Biochemist: The target is a type II toxin-antitoxin system RatA family toxin: MEYFEKTINIDEPVENIYSVIANINHYPDFLPYCISTTIMSIDNDIITARINFDFYRMKISICTKNKNTKNESIQMKLIDGPFSKFNAVWLFSETTSSSTQIKYSMEFTVLNPLIALLIKKNINTFIEKFIEAFRRQIKSQRN

The starting nanobody, numbered sequentially like the target, is: EVQLVESGGGVVQPGGSLRLSCVASRIVSDFNLMAWYRQTPGNQRDWLATISDEGLTTYADSVKGRFTVSRDNAKNTVYLQMNSLRPEDTALYYCRDFRNGYWGQGTLVTVSS

Backbone model:
Amino acid sequence: MEYFEKTINIDEPVENIYSVIANINHYPDFLPYCISTTIMSIDNDIITARINFDFYRMKISICTKNKNTKNESIQMKLIDGPFSKFNAVWLFSETTSSSTQIKYSMEFTVLNPLIALLIKKNINTFIEKFIEAFRRQIKSQRN
Amino acid sequence: EVQLVESGGGVVQPGGSLRLSCVASRIVSDFNLMAWYRQTPGNQRDWLATISDEGLTTYADSVKGRFTVSRDNAKNTVYLQMNSLRPEDTALYYCRDFRNGYWGQGTLVTVSS
């Protein structure tokens, strides 16, 4: 069982941040390593989506079921992927009317030991690149 | 409508411990994200800890290592174990159900010598 947690502070209103992170359809346009996304179904605030990544030597496809609570949280649960367990939570908290704290937490267990080693060695680098890409995208949606 | 009832608050000396409970009126077994907050007069509610229905926990830096959130889904109950309590932990403590946006009524914790 691997666990990851990150706190991110962004000088943007929560709705600007949430709208970018929750919009999985646009991930291939800006998120590094993301090749494609497919929305499999939408049932009210529950979205089933497949996200395909290419991490150089390794292709990963993950299908998740996501519960969106507008401007507050995104909960992610595994449907299908290279994991025996995967859960993640995005928490959004306004610190002021123009600034937001994001708490991201994730737990997972990878089925293939070689994939697990690769993820463990590189997860911090991948997450930092994802954060930077999200920061840029959120800023670009501003006026 | 889901009702949330917090209990377990009281008066405790610095360094003491309390265990708070939050009982939900309805079983919430899928995508149930529960959280604990606290509030002092004239201030916003401060987030403390969150627990998912899968048991994934997250803590605010101010309470990490001192507070532990847990749940018993069979009892529709979420717990907050508070250890090494300090006077600044004095507050009205609330639980919250993110699935439906409901808040509990709160339970008062007073830490004083």

Structural biologist: All structures and effects on binding here are computed rather than measured.

Biochemist: The binder's CDR2 residue L56 rests against target Y3, N87, A88, V89, S105, M106 and E107. What is the expected affinity change for L56->I?

Structural biologist: A decrease. Isoleucine loses target Y3, S105 and M106, perhaps because it branches nearer the backbone.

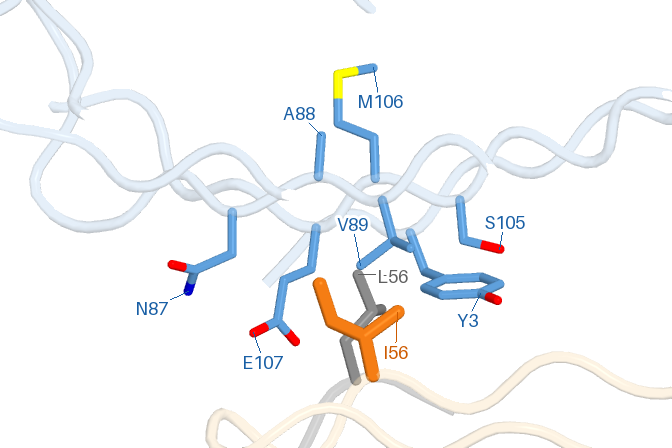
L56->I near target Y3, V89 and S105, with the old side chain gray, the new orange and target residues blue. Here and below, any dashes link polar atoms that lie close in one sampled model; a bond that most other predictions lack is treated as absent in the text.

Biochemist: In CDR2, E54 touches target N87 and forms a salt bridge with K77. What does E54->S do to affinity?

Structural biologist: It is predicted to lower it. Serine hydrogen-bonds to target E107, probably too little to replace the bridge.

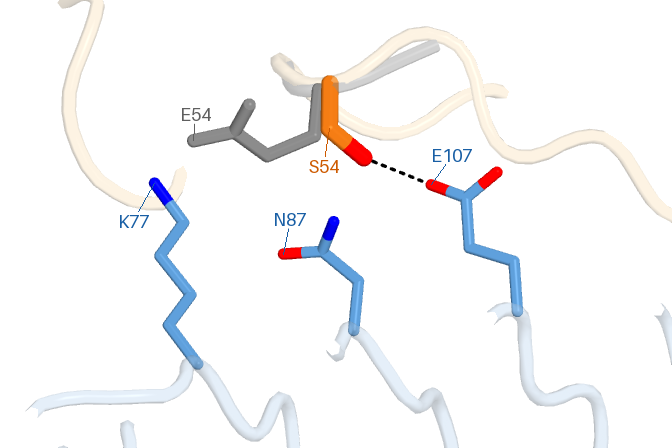
E54->S with target K77, N87 and E107.

Biochemist: CDR2's T57 makes a backbone hydrogen bond to target Y3, and CDR3's R99 grazes target K67. True or false: T57->F with R99->W would favor binding.

Structural biologist: False; predicted binding weakens. The backbone bond survives and tryptophan leans on target K67, but binder F31 loses target I46. Either substitution could be responsible.

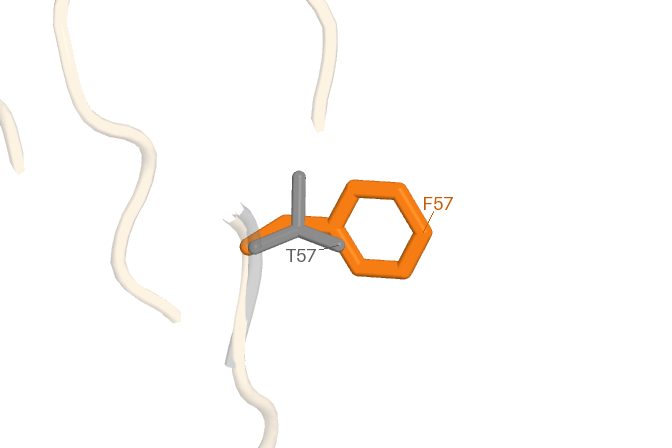
T57->F, with no target residue close enough to draw.

Biochemist: In CDR1, F31 contacts target I46, K65, N66, K67, Q75 and K77, while L33 meets target Q75 and V89. What do F31->L and L33->H do to the complex's strength?

Structural biologist: They weaken it greatly in the model, leaving no reliable pose. Losing the phenyl ring, adding polarity or both may spoil the packing.

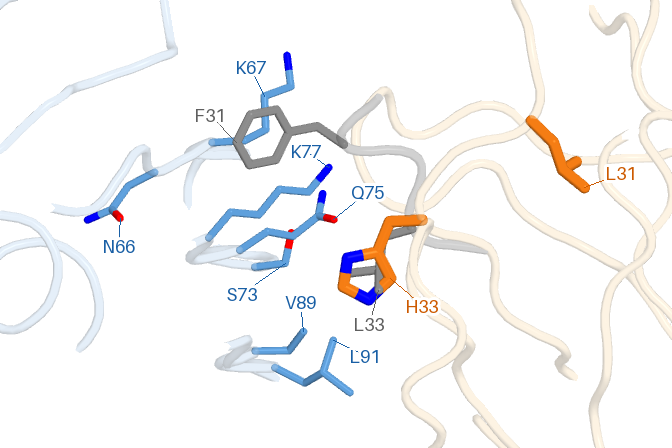
F31->L and L33->H laid onto the earlier pose, near target K67, Q75 and V89.

Biochemist: CDR2's D53 pairs with target K77, Y59 makes a backbone bond to target K103, and CDR3's F98 touches target S73 and L91. What affinity change is expected from D53->N, Y59->G and F98->R, plus F31->L?

Structural biologist: A large decrease. The binder sits differently, with R98 bridging to target E94 and positions 31 and 53 lacking stable partners. No single cause can be isolated.

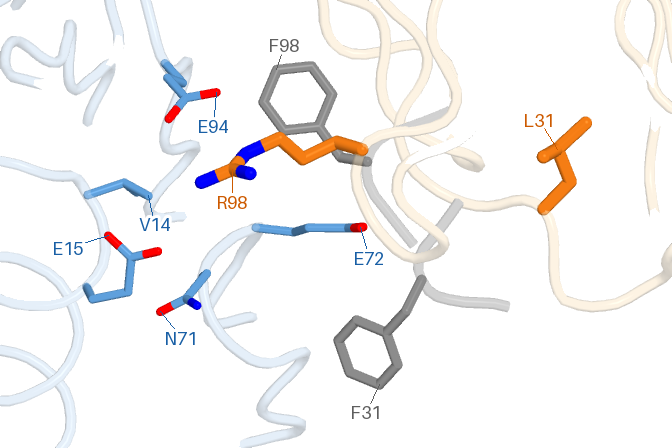
F98->R and F31->L, with the old binder laid onto the new pose, near target E72 and E94.

Biochemist: What does L33->I, where leucine meets target Q75 and V89, do to affinity?

Structural biologist: Predicted affinity holds steady, so leucine stays. Isoleucine keeps Q75 but loses V89. Binder D53 gains a hydrogen bond to Q75 as binder F31 loses its own, possibly an even trade.

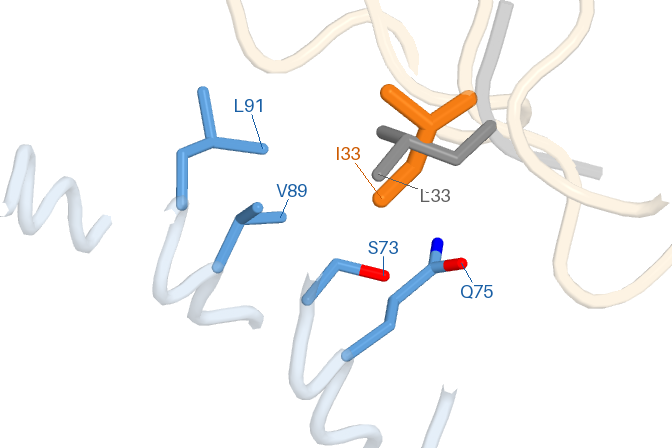
L33->I with target Q75 and V89.

Biochemist: CDR2's T50 touches target L91. True or false: T50->W would favor binding.

Structural biologist: False; it is predicted to disfavor it. Tryptophan reaches target V89 and S105 instead, while binder L33 loses V89, which suggests crowding.

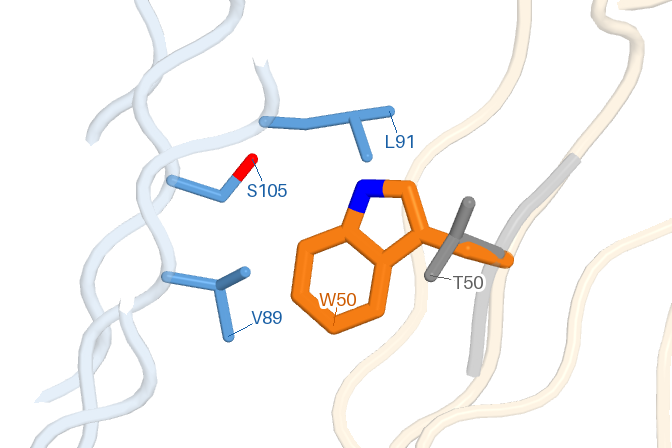
T50->W with target V89, L91 and S105.

Biochemist: What does L33->K, replacing the leucine against target Q75 and V89, do to the complex?

Structural biologist: It sharply weakens the modelled complex, and no dependable pose emerges. Burying a charge beside the valine is probably costly.

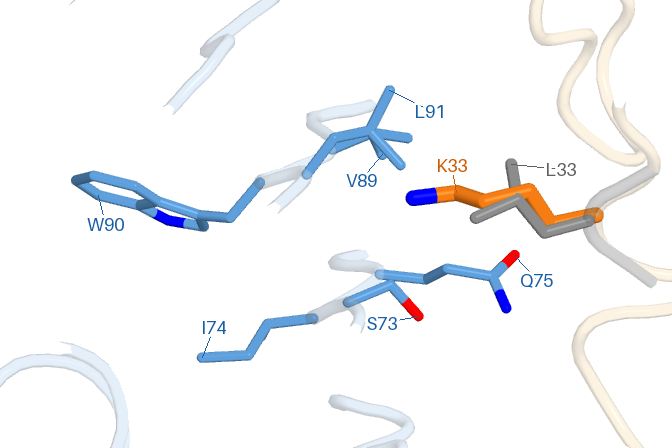
L33->K laid onto the earlier pose, near target Q75, V89 and L91.

Biochemist: What affinity change is expected from combining E54->S and L56->I, at the bridge to target K77 and the packing around target V89?

Structural biologist: A large decrease. The bridge goes, as does position 56's contact with target Y3, A88, S105 and M106. The losses seem to add up.

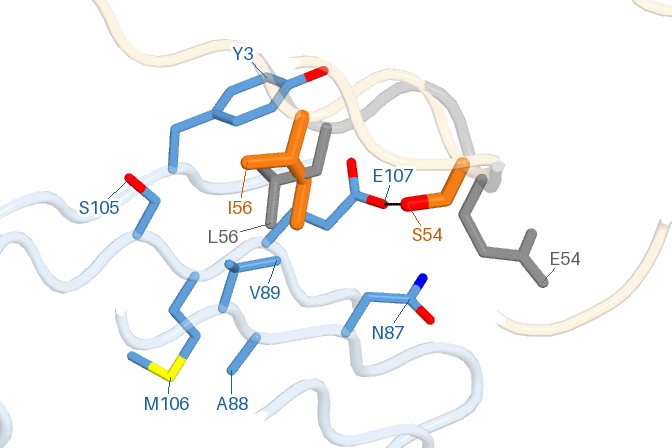
L56->I and E54->S with target Y3, N87 and E107.

Biochemist: CDR2's T58 touches target K103 and hydrogen-bonds to S105. What does T58->I do to affinity alongside E54->S, at the bridge to target K77?

Structural biologist: Predicted affinity rises, and this variant replaces the start as the running best. Serine only brushes target N87 and E107, but isoleucine lies across target V89, L91, K103 and S105. Since E54->S alone hurts, that hydrophobic packing probably supplies the gain.

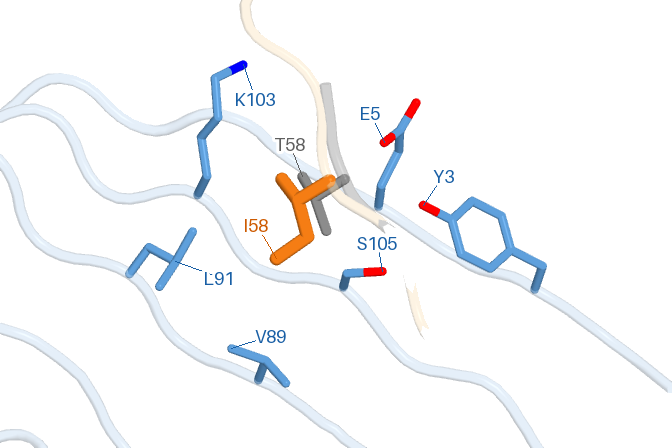
T58->I with target V89, L91, K103 and S105.

Biochemist: Binder D53 and CDR3's R96 pair with target K77 and E72 respectively, L56 covers the patch around target V89, and Y59 now skims target K103. True or false: D53->A, L56->N, Y59->F and R96->S would improve on the running best.

Structural biologist: False; predicted binding is far weaker, with no trustworthy pose. Removing salt bridges and hydrophobic packing together is a plausible cause.

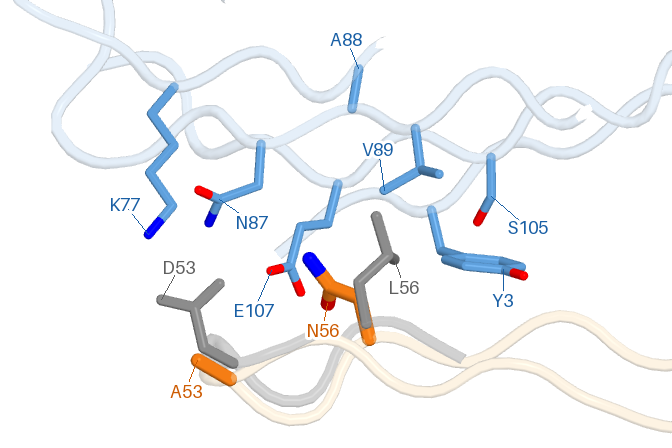
L56->N and D53->A laid onto the earlier pose, near target K77 and V89.

Biochemist: Binder L33 still meets target Q75 and V89. What does L33->K do to this complex?

Structural biologist: Again it greatly weakens predicted binding and leaves the pose uncertain. The site appears to resist lysine in either background.

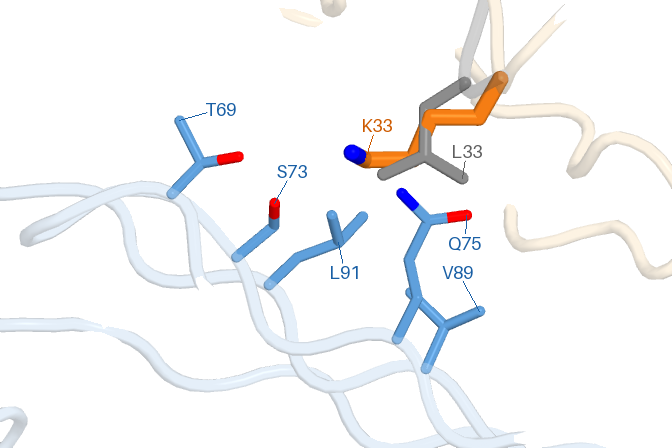
L33->K laid onto the earlier pose, near target S73, Q75 and V89.

Biochemist: Binder S54 brushes target N87 and E107, both also in L56's patch. What affinity change is expected from S54->Q with L56->S?

Structural biologist: A large decrease, without a convincing pose. Serine may be too small and polar for that patch, though glutamine could contribute.

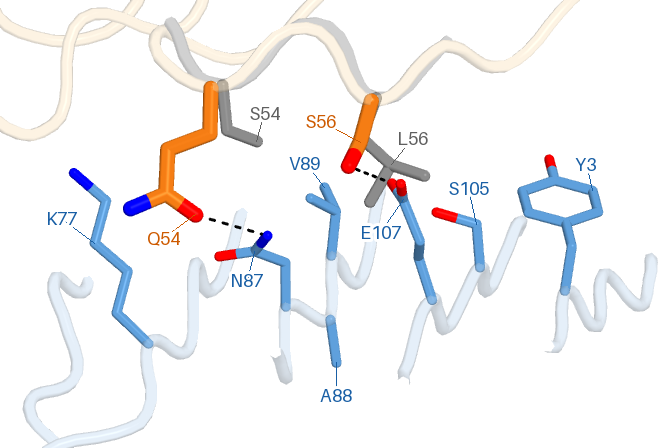
L56->S and S54->Q with target N87, V89 and E107.

Biochemist: CDR2's S52 grazes target V89, which binder L33 also contacts; D53 bridges to target K77, and Y59 skims target K103. What do L33->W, S52->N, D53->P and Y59->K do to affinity?

Structural biologist: Computed affinity falls steeply, and the binder cannot be placed reliably. Tryptophan might crowd the interface, and proline removes a charge and might distort the loop.

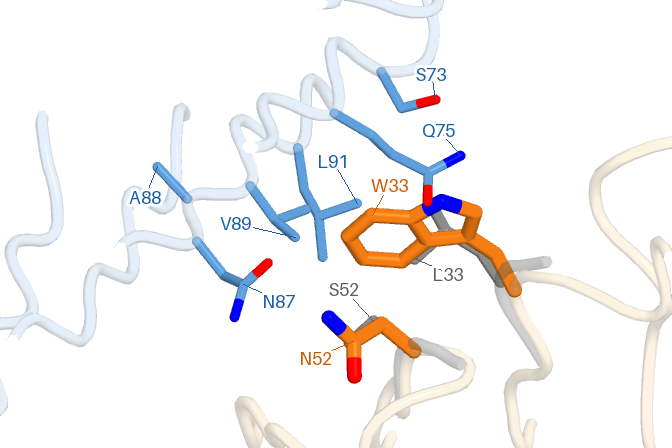
L33->W and S52->N laid onto the earlier pose, near target Q75 and V89.

Biochemist: Binder T57 has its backbone bond to target Y3. True or false: T57->K would favor binding.

Structural biologist: True, as modelled, so it joins the running best. That bond persists, while binder N32 and D53 gain hydrogen bonds to target Q75 and binder F31 loses one. Lysine's own contacts don't explain the gain.

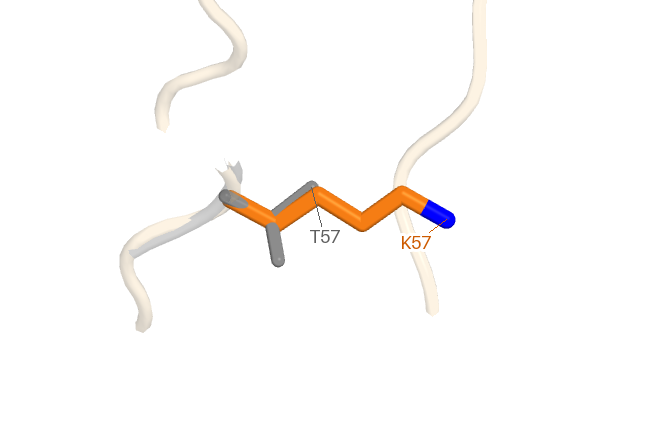
T57->K, with no target residue close enough to draw.

Biochemist: In CDR1, D30 pairs with target K77 and N32 makes a backbone bond to target Q75. Binder L56 covers its patch, and F98 touches target S73 and L91. What do D30->E, N32->S, L56->S and F98->W do to the complex?

Structural biologist: They are predicted to weaken it greatly. Glutamate bridges to target K65 instead, S32 hardly reaches target Q75, and tryptophan meets target E72 and L91. Binder S56 trades its packing for a hydrogen bond to target E107, a likely but unisolated cost.

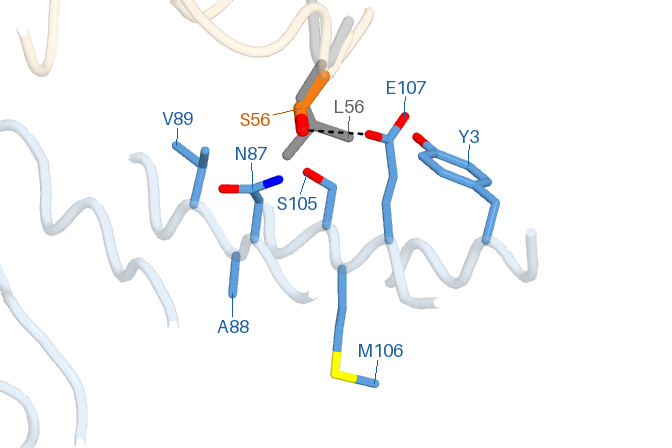
L56->S with target Y3, V89 and E107.

Biochemist: CDR1's S29 has no lasting partner, while F98 rests on target S73 and L91. What affinity change is expected from S29->D with F98->Y?

Structural biologist: None to speak of, so the running best stands. Aspartate stays unengaged, and tyrosine adds target E72 while keeping the old contacts, consistent with a conservative aromatic swap.

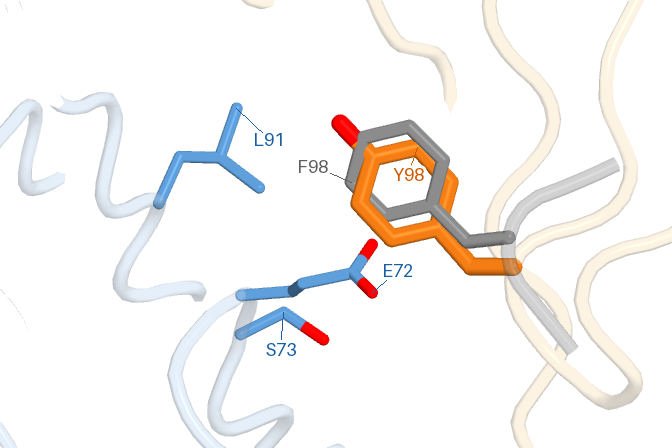
F98->Y with target E72, S73 and L91.

Biochemist: CDR1's V28 and CDR3's N100 lack stable target contacts. Binder L56 touches target Y3, A88, V89, S105, M106 and E107, and F98 touches target S73 and L91. What do V28->T, L56->I, F98->Y and N100->D do to affinity?

Structural biologist: They raise predicted affinity, and all are kept. Isoleucine contacts target N87, A88, V89 and E107, tyrosine keeps phenylalanine's partners, and the other two remain unengaged. The contacts don't explain the gain, and no one substitution earns the credit, especially as L56->I alone hurts the starting design.

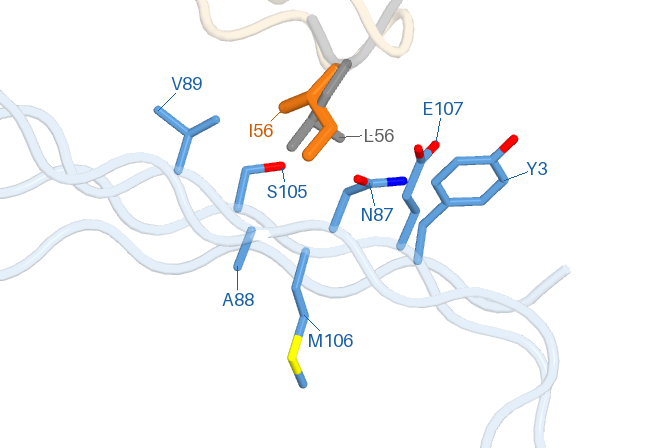
L56->I with target N87, A88, V89 and E107.

Biochemist: Which design is best overall?

Structural biologist: That variant, predicted to bind far better than the start. It carries V28->T, E54->S, L56->I, T57->K, T58->I, F98->Y and N100->D: EVQLVESGGGVVQPGGSLRLSCVASRITSDFNLMAWYRQTPGNQRDWLATISDSGIKIYADSVKGRFTVSRDNAKNTVYLQMNSLRPEDTALYYCRDYRDGYWGQGTLVTVSS

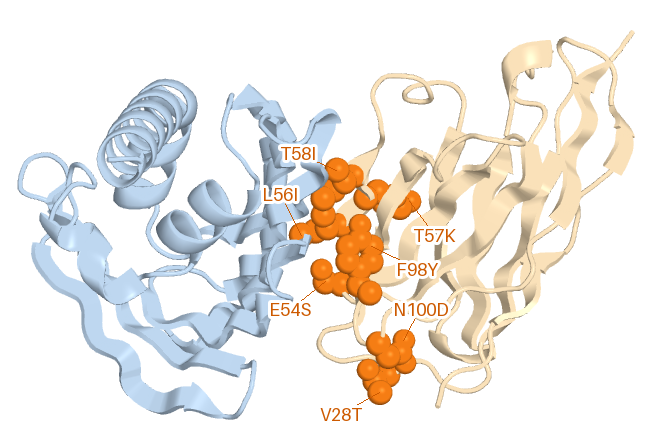
The final complex, with the target pale blue, the binder pale orange and side chains that differ from the start as orange spheres.

Biochemist: What does this target want from a binder?

Structural biologist: The predictions favor hydrophobic cover over the target's strands around V89 and L91. On the binder, that means isoleucine at 58, leucine or isoleucine at 33, and leucine at 56, where isoleucine succeeds only in some company. Aromatic side chains complete the surface: F31 against target K65 to K67, framework W47 on target L91 and K103, and phenylalanine or tyrosine at 98.

Around this core, the favored design keeps salt bridges from binder D30 and D53 to target K77, D61 to target K103, K64 to target E5, and R96 to target E72. Binder N32 and D53 hydrogen-bond to target Q75, and lysine at 57 helps for unclear reasons.

The predictions disfavor lysine at 33, tryptophan at 50, and giving up the bridge at 54 without compensation. Variants with a small polar residue at 56 or leucine at 31 also fare badly, though always alongside other substitutions.